Mutations in a minibinder against a Pasteurellaceae integrase

The target is a tyrosine-type recombinase/integrase from Pasteurellaceae, possibly a single domain of it. The site is a mostly helical surface where lysines, arginines and histidines lie among nonpolar side chains.

Target sequence: MKLLNAILNYAVYSLFLIPTNPCLKISTAFEPLKRGKNPAIKPDELPAFFDRLENSDTDLLTSYLIQWQLLTMVRPNEAVTAEWAEIDLDKKLWTIPPEKMKQTKASENKPHFVPLSKQALALLDRIKRLNRNSPYVFPSTRSKDGYLNRETANNAIRDNMGYRGKQTAHGLRKIASTYLHEQGVMPDVVEMCLAHTIKGIRGVYNEAEYLPHRQKALQKWGNFVAKCKARSHSKHLKLVA

Starting binder, 65 residues: NKEIDQEIISAVKELISDGMDPEFAKELKELLKEFKKASSDEEKIKIVEKMVEVVEKYIKELENQ

Structure prediction before any mutation:
Amino acid sequence: MKLLNAILNYAVYSLFLIPTNPCLKISTAFEPLKRGKNPAIKPDELPAFFDRLENSDTDLLTSYLIQWQLLTMVRPNEAVTAEWAEIDLDKKLWTIPPEKMKQTKASENKPHFVPLSKQALALLDRIKRLNRNSPYVFPSTRSKDGYLNRETANNAIRDNMGYRGKQTAHGLRKIASTYLHEQGVMPDVVEMCLAHTIKGIRGVYNEAEYLPHRQKALQKWGNFVAKCKARSHSKHLKLVA
Amino acid sequence: NKEIDQEIISAVKELISDGMDPEFAKELKELLKEFKKASSDEEKIKIVEKMVEVVEKYIKELENQ
């Protein structure tokens, strides 16, 4: 059975004949599901994403939450639980304590260090001017926990911005990783930005020693985000003139 | 139209607040002051055209970074 199936697939793919192998339909059925649970737009669609964000009824703090997740590449729960005490403005570094990170065998008891781009720092200044008097970066008086619900960003992207089935809050980090890969950033650096474990000999590099590479990557990403946002604003200004 | 003026002011202020390089931020701040003082729509349109030129320069600078 294994050998016969391998021969049939080789004949179909290598000779470009009519696909008569019944197993090919099973493979094809799984390929169209690239929209998985966390679909994401391509990096060049970010100007349109900002057009929709600016033209939606999305709450201002929710808009900042979306942009924070985009700029920092963190997961939704890591973003909504952010505290001012975790942020070192002098070092331009956000340290997410281990208990807030997704628990895996390899990541157990490890913090996640997030270098902050100029754009992420500017966003924090804008959030701070809201003057909510809260230990949380994204506070909410409507929540028992005192911070925005982890579904807040996703609900806004889906419902207010019209991205159902096309973009999720969790998928925001996918846009960033796609861009960074396209720019030739080392795969290990991108994986570290995603808080993924690097296995084998490459895993000898600890998170602190990769920090300068991650800082450069996140700044490159921040500059791209700023460009996309500026393109959105330039388009708007041209329309009103 | 006050609503359109406020949209322009908000868009420019938000862009300035987004970590823009100081040279571009300074130019936009000056244009924003001129925009707020302008008394005619014709003058306001000319100022907005200058704002667009500054933003386009900023976009090109970001492409080189």
């Amino acid at each position: 059975m294994k050998l016969l199936n391998a021969i049939l697939n080789y004949a179909v793919y290598s000779l470009f004949l009519i696909p008569t192998n019944p197993c090919l339909k099973i493979s094809t059925a799984f390929e169209p599901l690239k929209r998985g649970k966390n679909p994401a737009i391509k990096p060049d669609e970010l100007p349109a994403f900002f057009d929709r964000l600016e033209n939606s009824d999305t709450d201002l703090l929710t808009s900042y939450l979306i942009q924070w997740q985009l700029l920092t590449m963190v997961r939704p729960n890591e973003a909504v639980t952010a505290e001012w005490a975790e942020i070192d403005l002098d070092k331009k570094l956000w340290t997410i304590p281990p208990e807030k990170m997704k628990q895996t065998k390899a990541s157990e008891n490890k913090p996640h260090f997030v270098p902050l781009s100029k754009q992420a720092l500017a966003l924090l200044d804008r959030i701070k001017r809201l003057n909510r008097n809260s230990p949380y970066v994204f506070p909410s008086t409507r929540s028992k926990d005192g911070y925005l619900n982890r579904e807040t960003a996703n609900n806004a992207i889906r419902d207010n911005m019209g991205y159902r089935g096309k973009q999720t809050a969790h998928g925001l980090r996918k846009i960033a990783s796609t861009y960074l890969h396209e720019q030739g950033v080392m795969p290990d650096v991108v994986e570290m930005c995603l808080a993924h474990t690097i296995k084998g000999i490459r895993g000898v590099y600890n998170e602190a020693e990769y920090l300068p590479h991650r800082q450069k990557a996140l700044q490159k990403w921040g500059n791209f985000v700023a460009k996309c946002k500026a393109r959105s604003h330039s388009k708007h200004l041209k329309l009103v003139a | 139209n006050k609503e359109i003026d406020q949209e322009i002011i908000s868009a420019v202020k938000e862009l300035i607040s987004d970590g823009m390089d100081p040279e571009f931020a300074k130019e936009l701040k000056e244009l924003l002051k001129e925009f707020k003082k302008a008394s005619s729509d014709e003058e306001k349109i000319k100022i907005v055209e200058k704002m667009v030129e500054v933003v386009e320069k900023y976009i090109k600078e970001l492409e080189n970074q």

All structures and binding outcomes here come from a structure prediction model, and none is measured. Each candidate is one mutation of the template, meaning the best binder so far, and is compared with it.

The first candidate is V52M. V52, in binder helix 3, rests against target L237 and K238. Model output for V52M: impaired binding. No reliable pose emerges, perhaps because methionine is too long for the space valine fills. V52 stays.

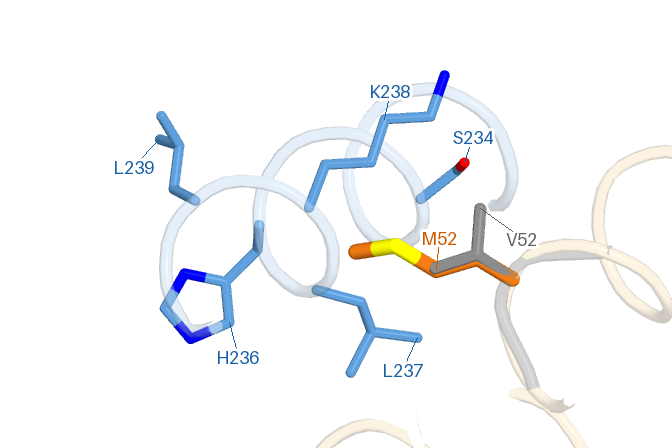
V52M laid onto the template's pose near target S234, L237 and K238, with the old side chain gray, the new one orange and target residues blue. Throughout, dashed lines are the polar contacts of just the one model drawn; the text counts only contacts that most of the models share.

E14D shortens a helix 1 glutamate that forms salt bridges with target R126 and K229, touches H233 and lies near the like-charged E54. Note re E14D: greatly improves predicted affinity. Aspartate keeps all of this and adds a hydrogen bond to target H233, so the shorter chain probably places its carboxylate better. This candidate becomes the template.

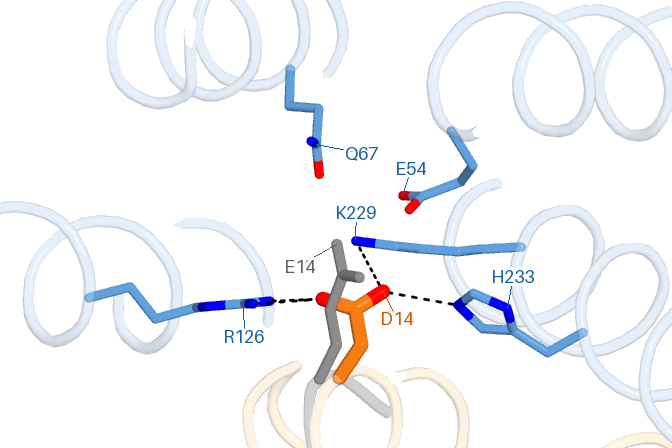
E14D with target E54, Q67, R126, K229 and H233.

L15I changes a helix 1 leucine lying against target A230 and H233. In the L15I variant, modelled recognition of the target is poorer. Isoleucine keeps only H233, and binder D14 loses its salt bridge to target K229. Branching nearer the backbone seems to fit less well. L15 stays.

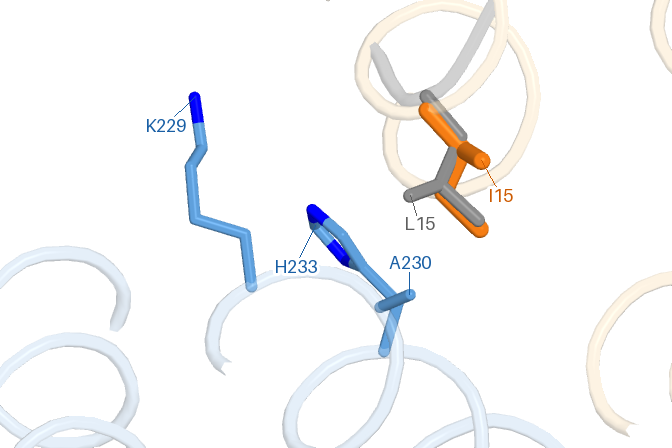
L15I beside target K229, A230 and H233.

A11L enlarges a helix 1 alanine that contacts target H233. For the A11L variant, the predicted affinity improves. Leucine reaches target E54, H236 and L237 as well, and binder D14 gains a backbone hydrogen bond with target R126. The larger side chain likely fills space that alanine leaves empty. The template now carries E14D and A11L.

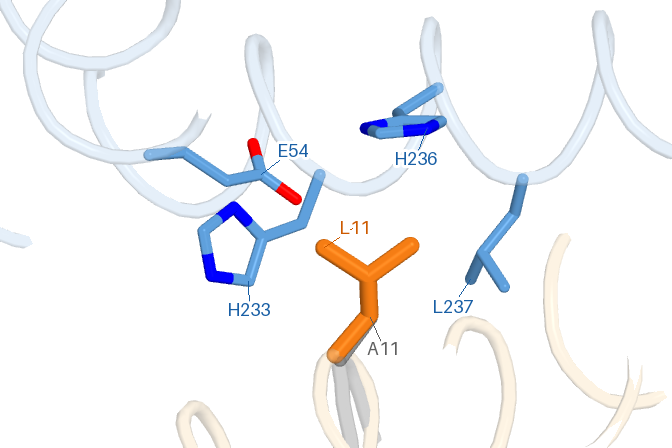
A11L among target E54, H233, H236 and L237.

S17W replaces a helix 1 serine that sits against target R126. Model output for S17W: weaker binding. Tryptophan touches the same arginine and finds no other partner, so its bulk may be a cost with no return. S17 stays.

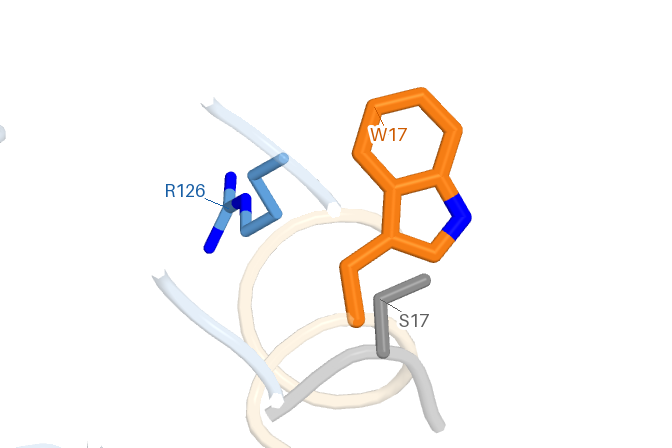
S17W next to target R126.

V12S puts a hydroxyl in helix 1 where valine meets target L237. Note re V12S: sharply weakens predicted affinity. Serine makes no lasting target contact. Binder D14 loses its salt bridge to target K229 and hydrogen bond to H233, and binder E56 its hydrogen bond to target S234. New contacts from binder S17 to target R126 and binder V55 to target S234 do not compensate. Losing the nonpolar contact apparently lets the interface shift. V12 stays.

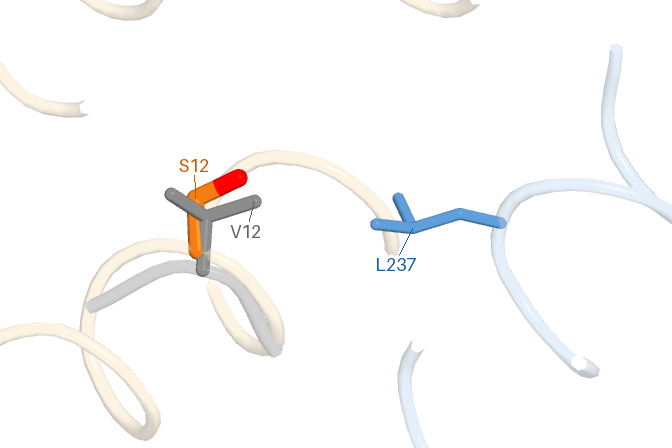
V12S with target L237.

E7Q removes the charge from a helix 1 glutamate that leans on target H236 and hydrogen-bonds to it. In the E7Q variant, predicted recognition is essentially intact. Glutamine only grazes target H236 and V240, while binder D14 gains packing against target H233. The lost hydrogen bond may matter little. The template keeps E7.

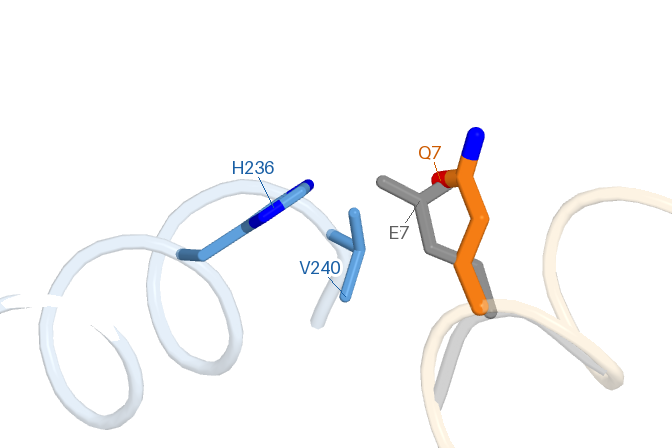
E7Q near target H236 and V240.

Q65T alters the binder's terminal loop residue, which in the template just brushes target K118 and N223. For the Q65T variant, the computed affinity holds about steady. Threonine hydrogen-bonds to N223, but a bond at a presumably mobile chain end may add little. Q65 stays.

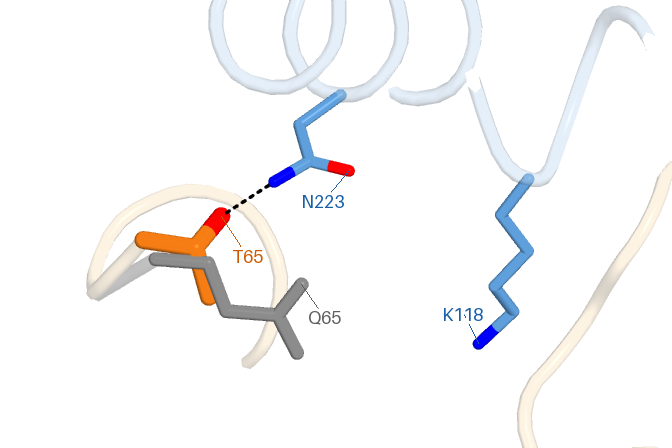
Q65T with target K118 and N223.

V12F places an aromatic ring where the helix 1 valine touches target L237. Model output for V12F: severely impaired binding. The complex has no dependable pose, and the ring may be too large. Together with V12S, this suggests a need for a compact nonpolar side chain. V12 stays.

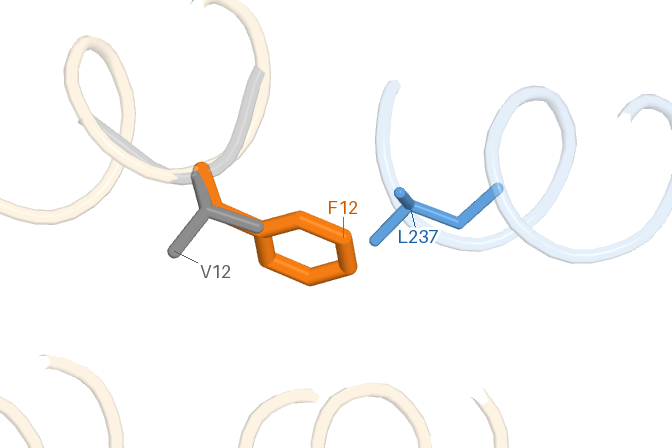
V12F overlaid on the template's pose beside target L237.

E63Y replaces a helix 3 glutamate that lies against target K227 and forms a salt bridge with R231. Note re E63Y: greatly weakens expected affinity. The binder cannot be placed with confidence, and either the lost charge or the added bulk could be responsible. E63 stays.

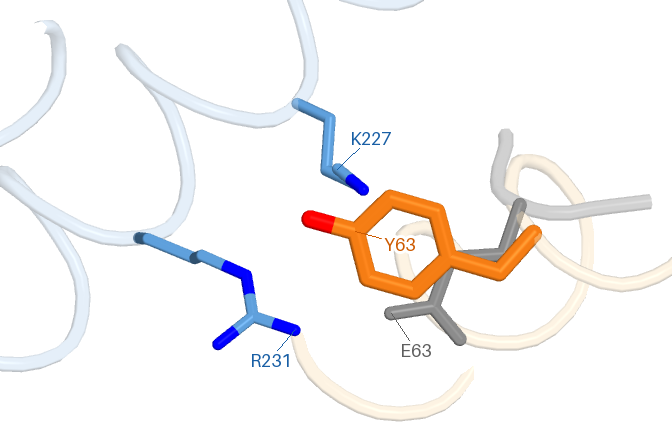
E63Y overlaid on the template's pose near target K227 and R231.

G19A adds a methyl group to a binder loop glycine that hardly reaches target A122. In the G19A variant, modelled recognition is far poorer. No reliable pose results, which so faint a contact does not explain. The loop may need a backbone conformation that glycine adopts more easily. G19 stays.

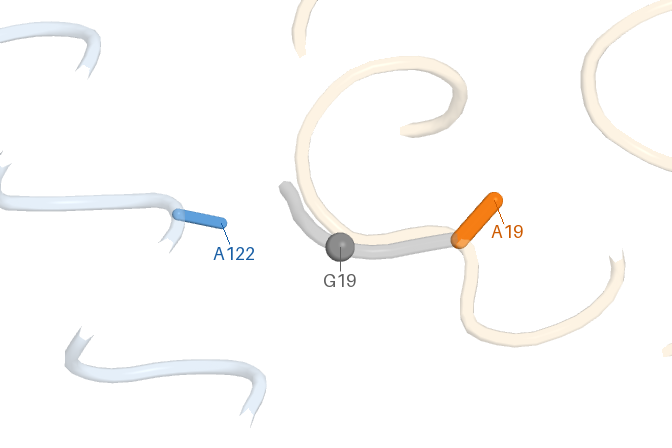
G19A with target A122.

L62M changes a helix 3 leucine seated against target N223, A226 and K227. For the L62M variant, the predicted affinity declines. Methionine keeps A226 and K227 but loses N223, so leucine's branched tip probably covers this patch better. L62 stays.

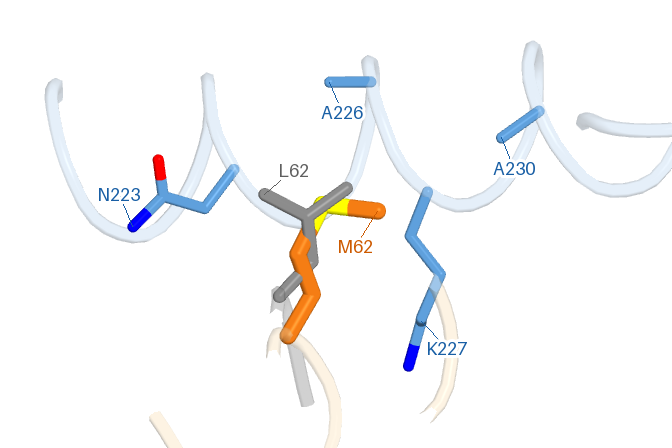
L62M among target N223, A226, K227 and A230.

L15F enlarges the helix 1 leucine that contacts target A230 and H233. Model output for L15F: much weaker binding. There is no trustworthy pose to inspect. Since isoleucine also falls short, the position appears to select for leucine's shape beyond simple hydrophobicity. L15 stays.

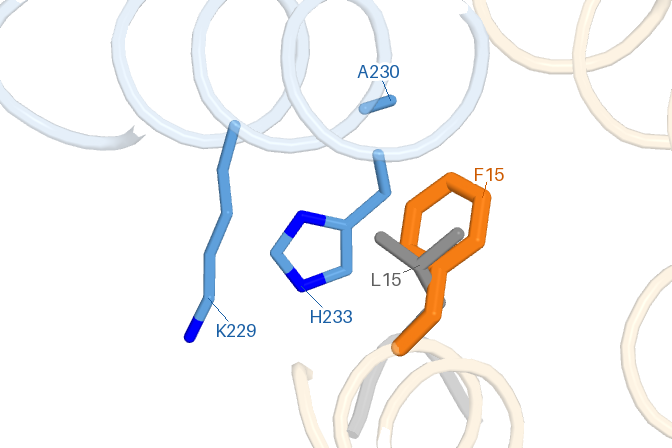
L15F overlaid on the template's pose by target K229, A230 and H233.

I59Y replaces a helix 3 isoleucine nestled against target K227, A230 and R231. Note re I59Y: strongly weakens predicted affinity. No convincing pose is found, possibly because the helices sit too close here to admit a ring. I59 stays.

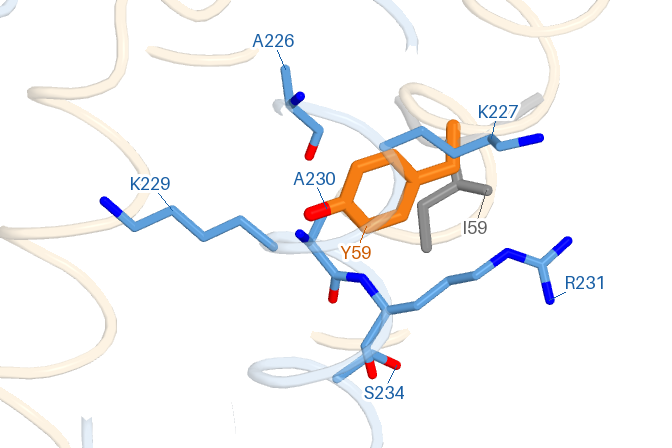
I59Y overlaid on the template's pose near target K227, A230 and R231.

D14Y replaces the helix 1 aspartate that forms salt bridges with target R126 and K229 and hydrogen bonds with R126 and H233. In the D14Y variant, computed recognition is much poorer. Tyrosine hydrogen-bonds to target Q67 and K229 and lies against R126, K229 and H233, but the salt bridges are gone, and binder S17 loses contact with target R126. Neutral contacts seem a poor substitute for charge pairing here. D14 stays.

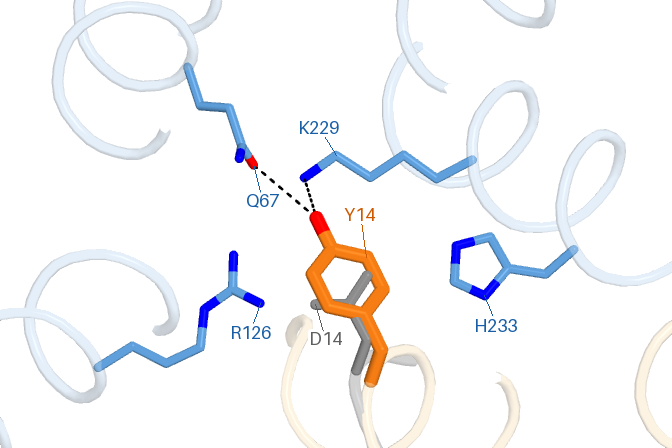
D14Y with target Q67, R126, K229 and H233.

E63Q swaps acid for amide at the helix 3 position facing target K227 and R231. For the E63Q variant, the predicted affinity declines steeply. Glutamine still touches K227 but loses the R231 salt bridge. Size hardly changes, so this points to charge as the need, consistent with E63Y. E63 stays.

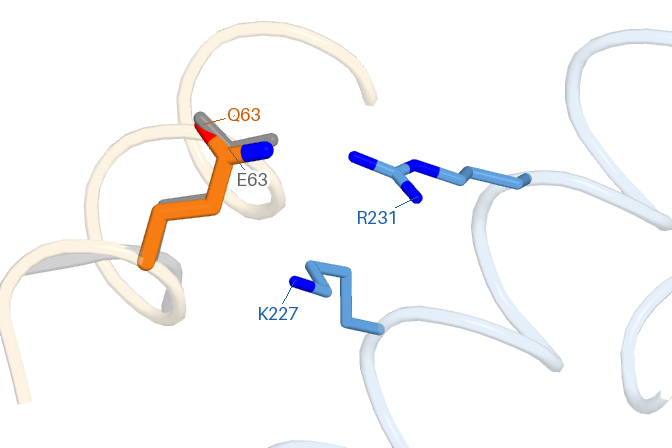
E63Q beside target K227 and R231.

The best design overall carries E14D and A11L. It is predicted to bind far better than the starting binder, and its interface is modelled with confidence.

Final binder: NKEIDQEIISLVKDLISDGMDPEFAKELKELLKEFKKASSDEEKIKIVEKMVEVVEKYIKELENQ

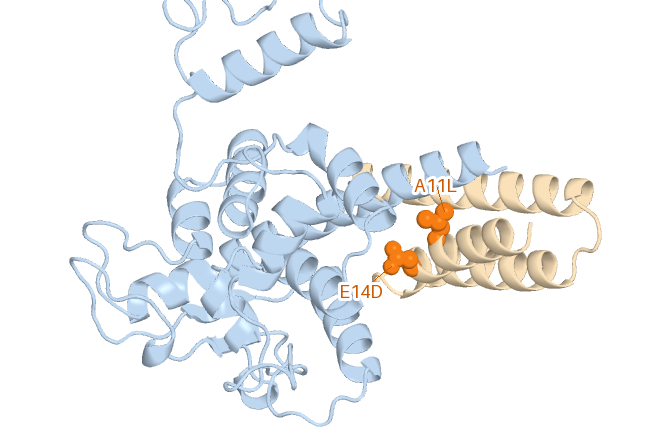
The final complex, with the target pale blue, the binder pale orange and the mutated side chains D14 and L11 as orange spheres.

The predictions favor a binder that lays closely fitted aliphatic side chains along the target helix running through N223 to V240. On binder helix 1, this means leucine at 11 spanning target H233 to L237, a compact valine at 12 against target L237, and leucine at 15 over target A230 and H233. On binder helix 3, the branched V52, I59 and L62 each do better than the replacement tried.

They also favor acids facing the target's basic residues: a short aspartate at binder position 14 for target R126, K229 and H233, and glutamate at binder position 63 for target R231. Binder D18, D21 and E56 form further modelled salt bridges but are untested, while positions 7 and 65 tolerate the polar swaps tried. The changes to avoid in the binder, by these predictions, are aromatic rings at 12, 14, 15, 17, 59 and 63, methionine at 52 or 62, isoleucine at 15, serine at 12, loss of charge at 14 or 63, and alanine in place of the loop glycine at 19.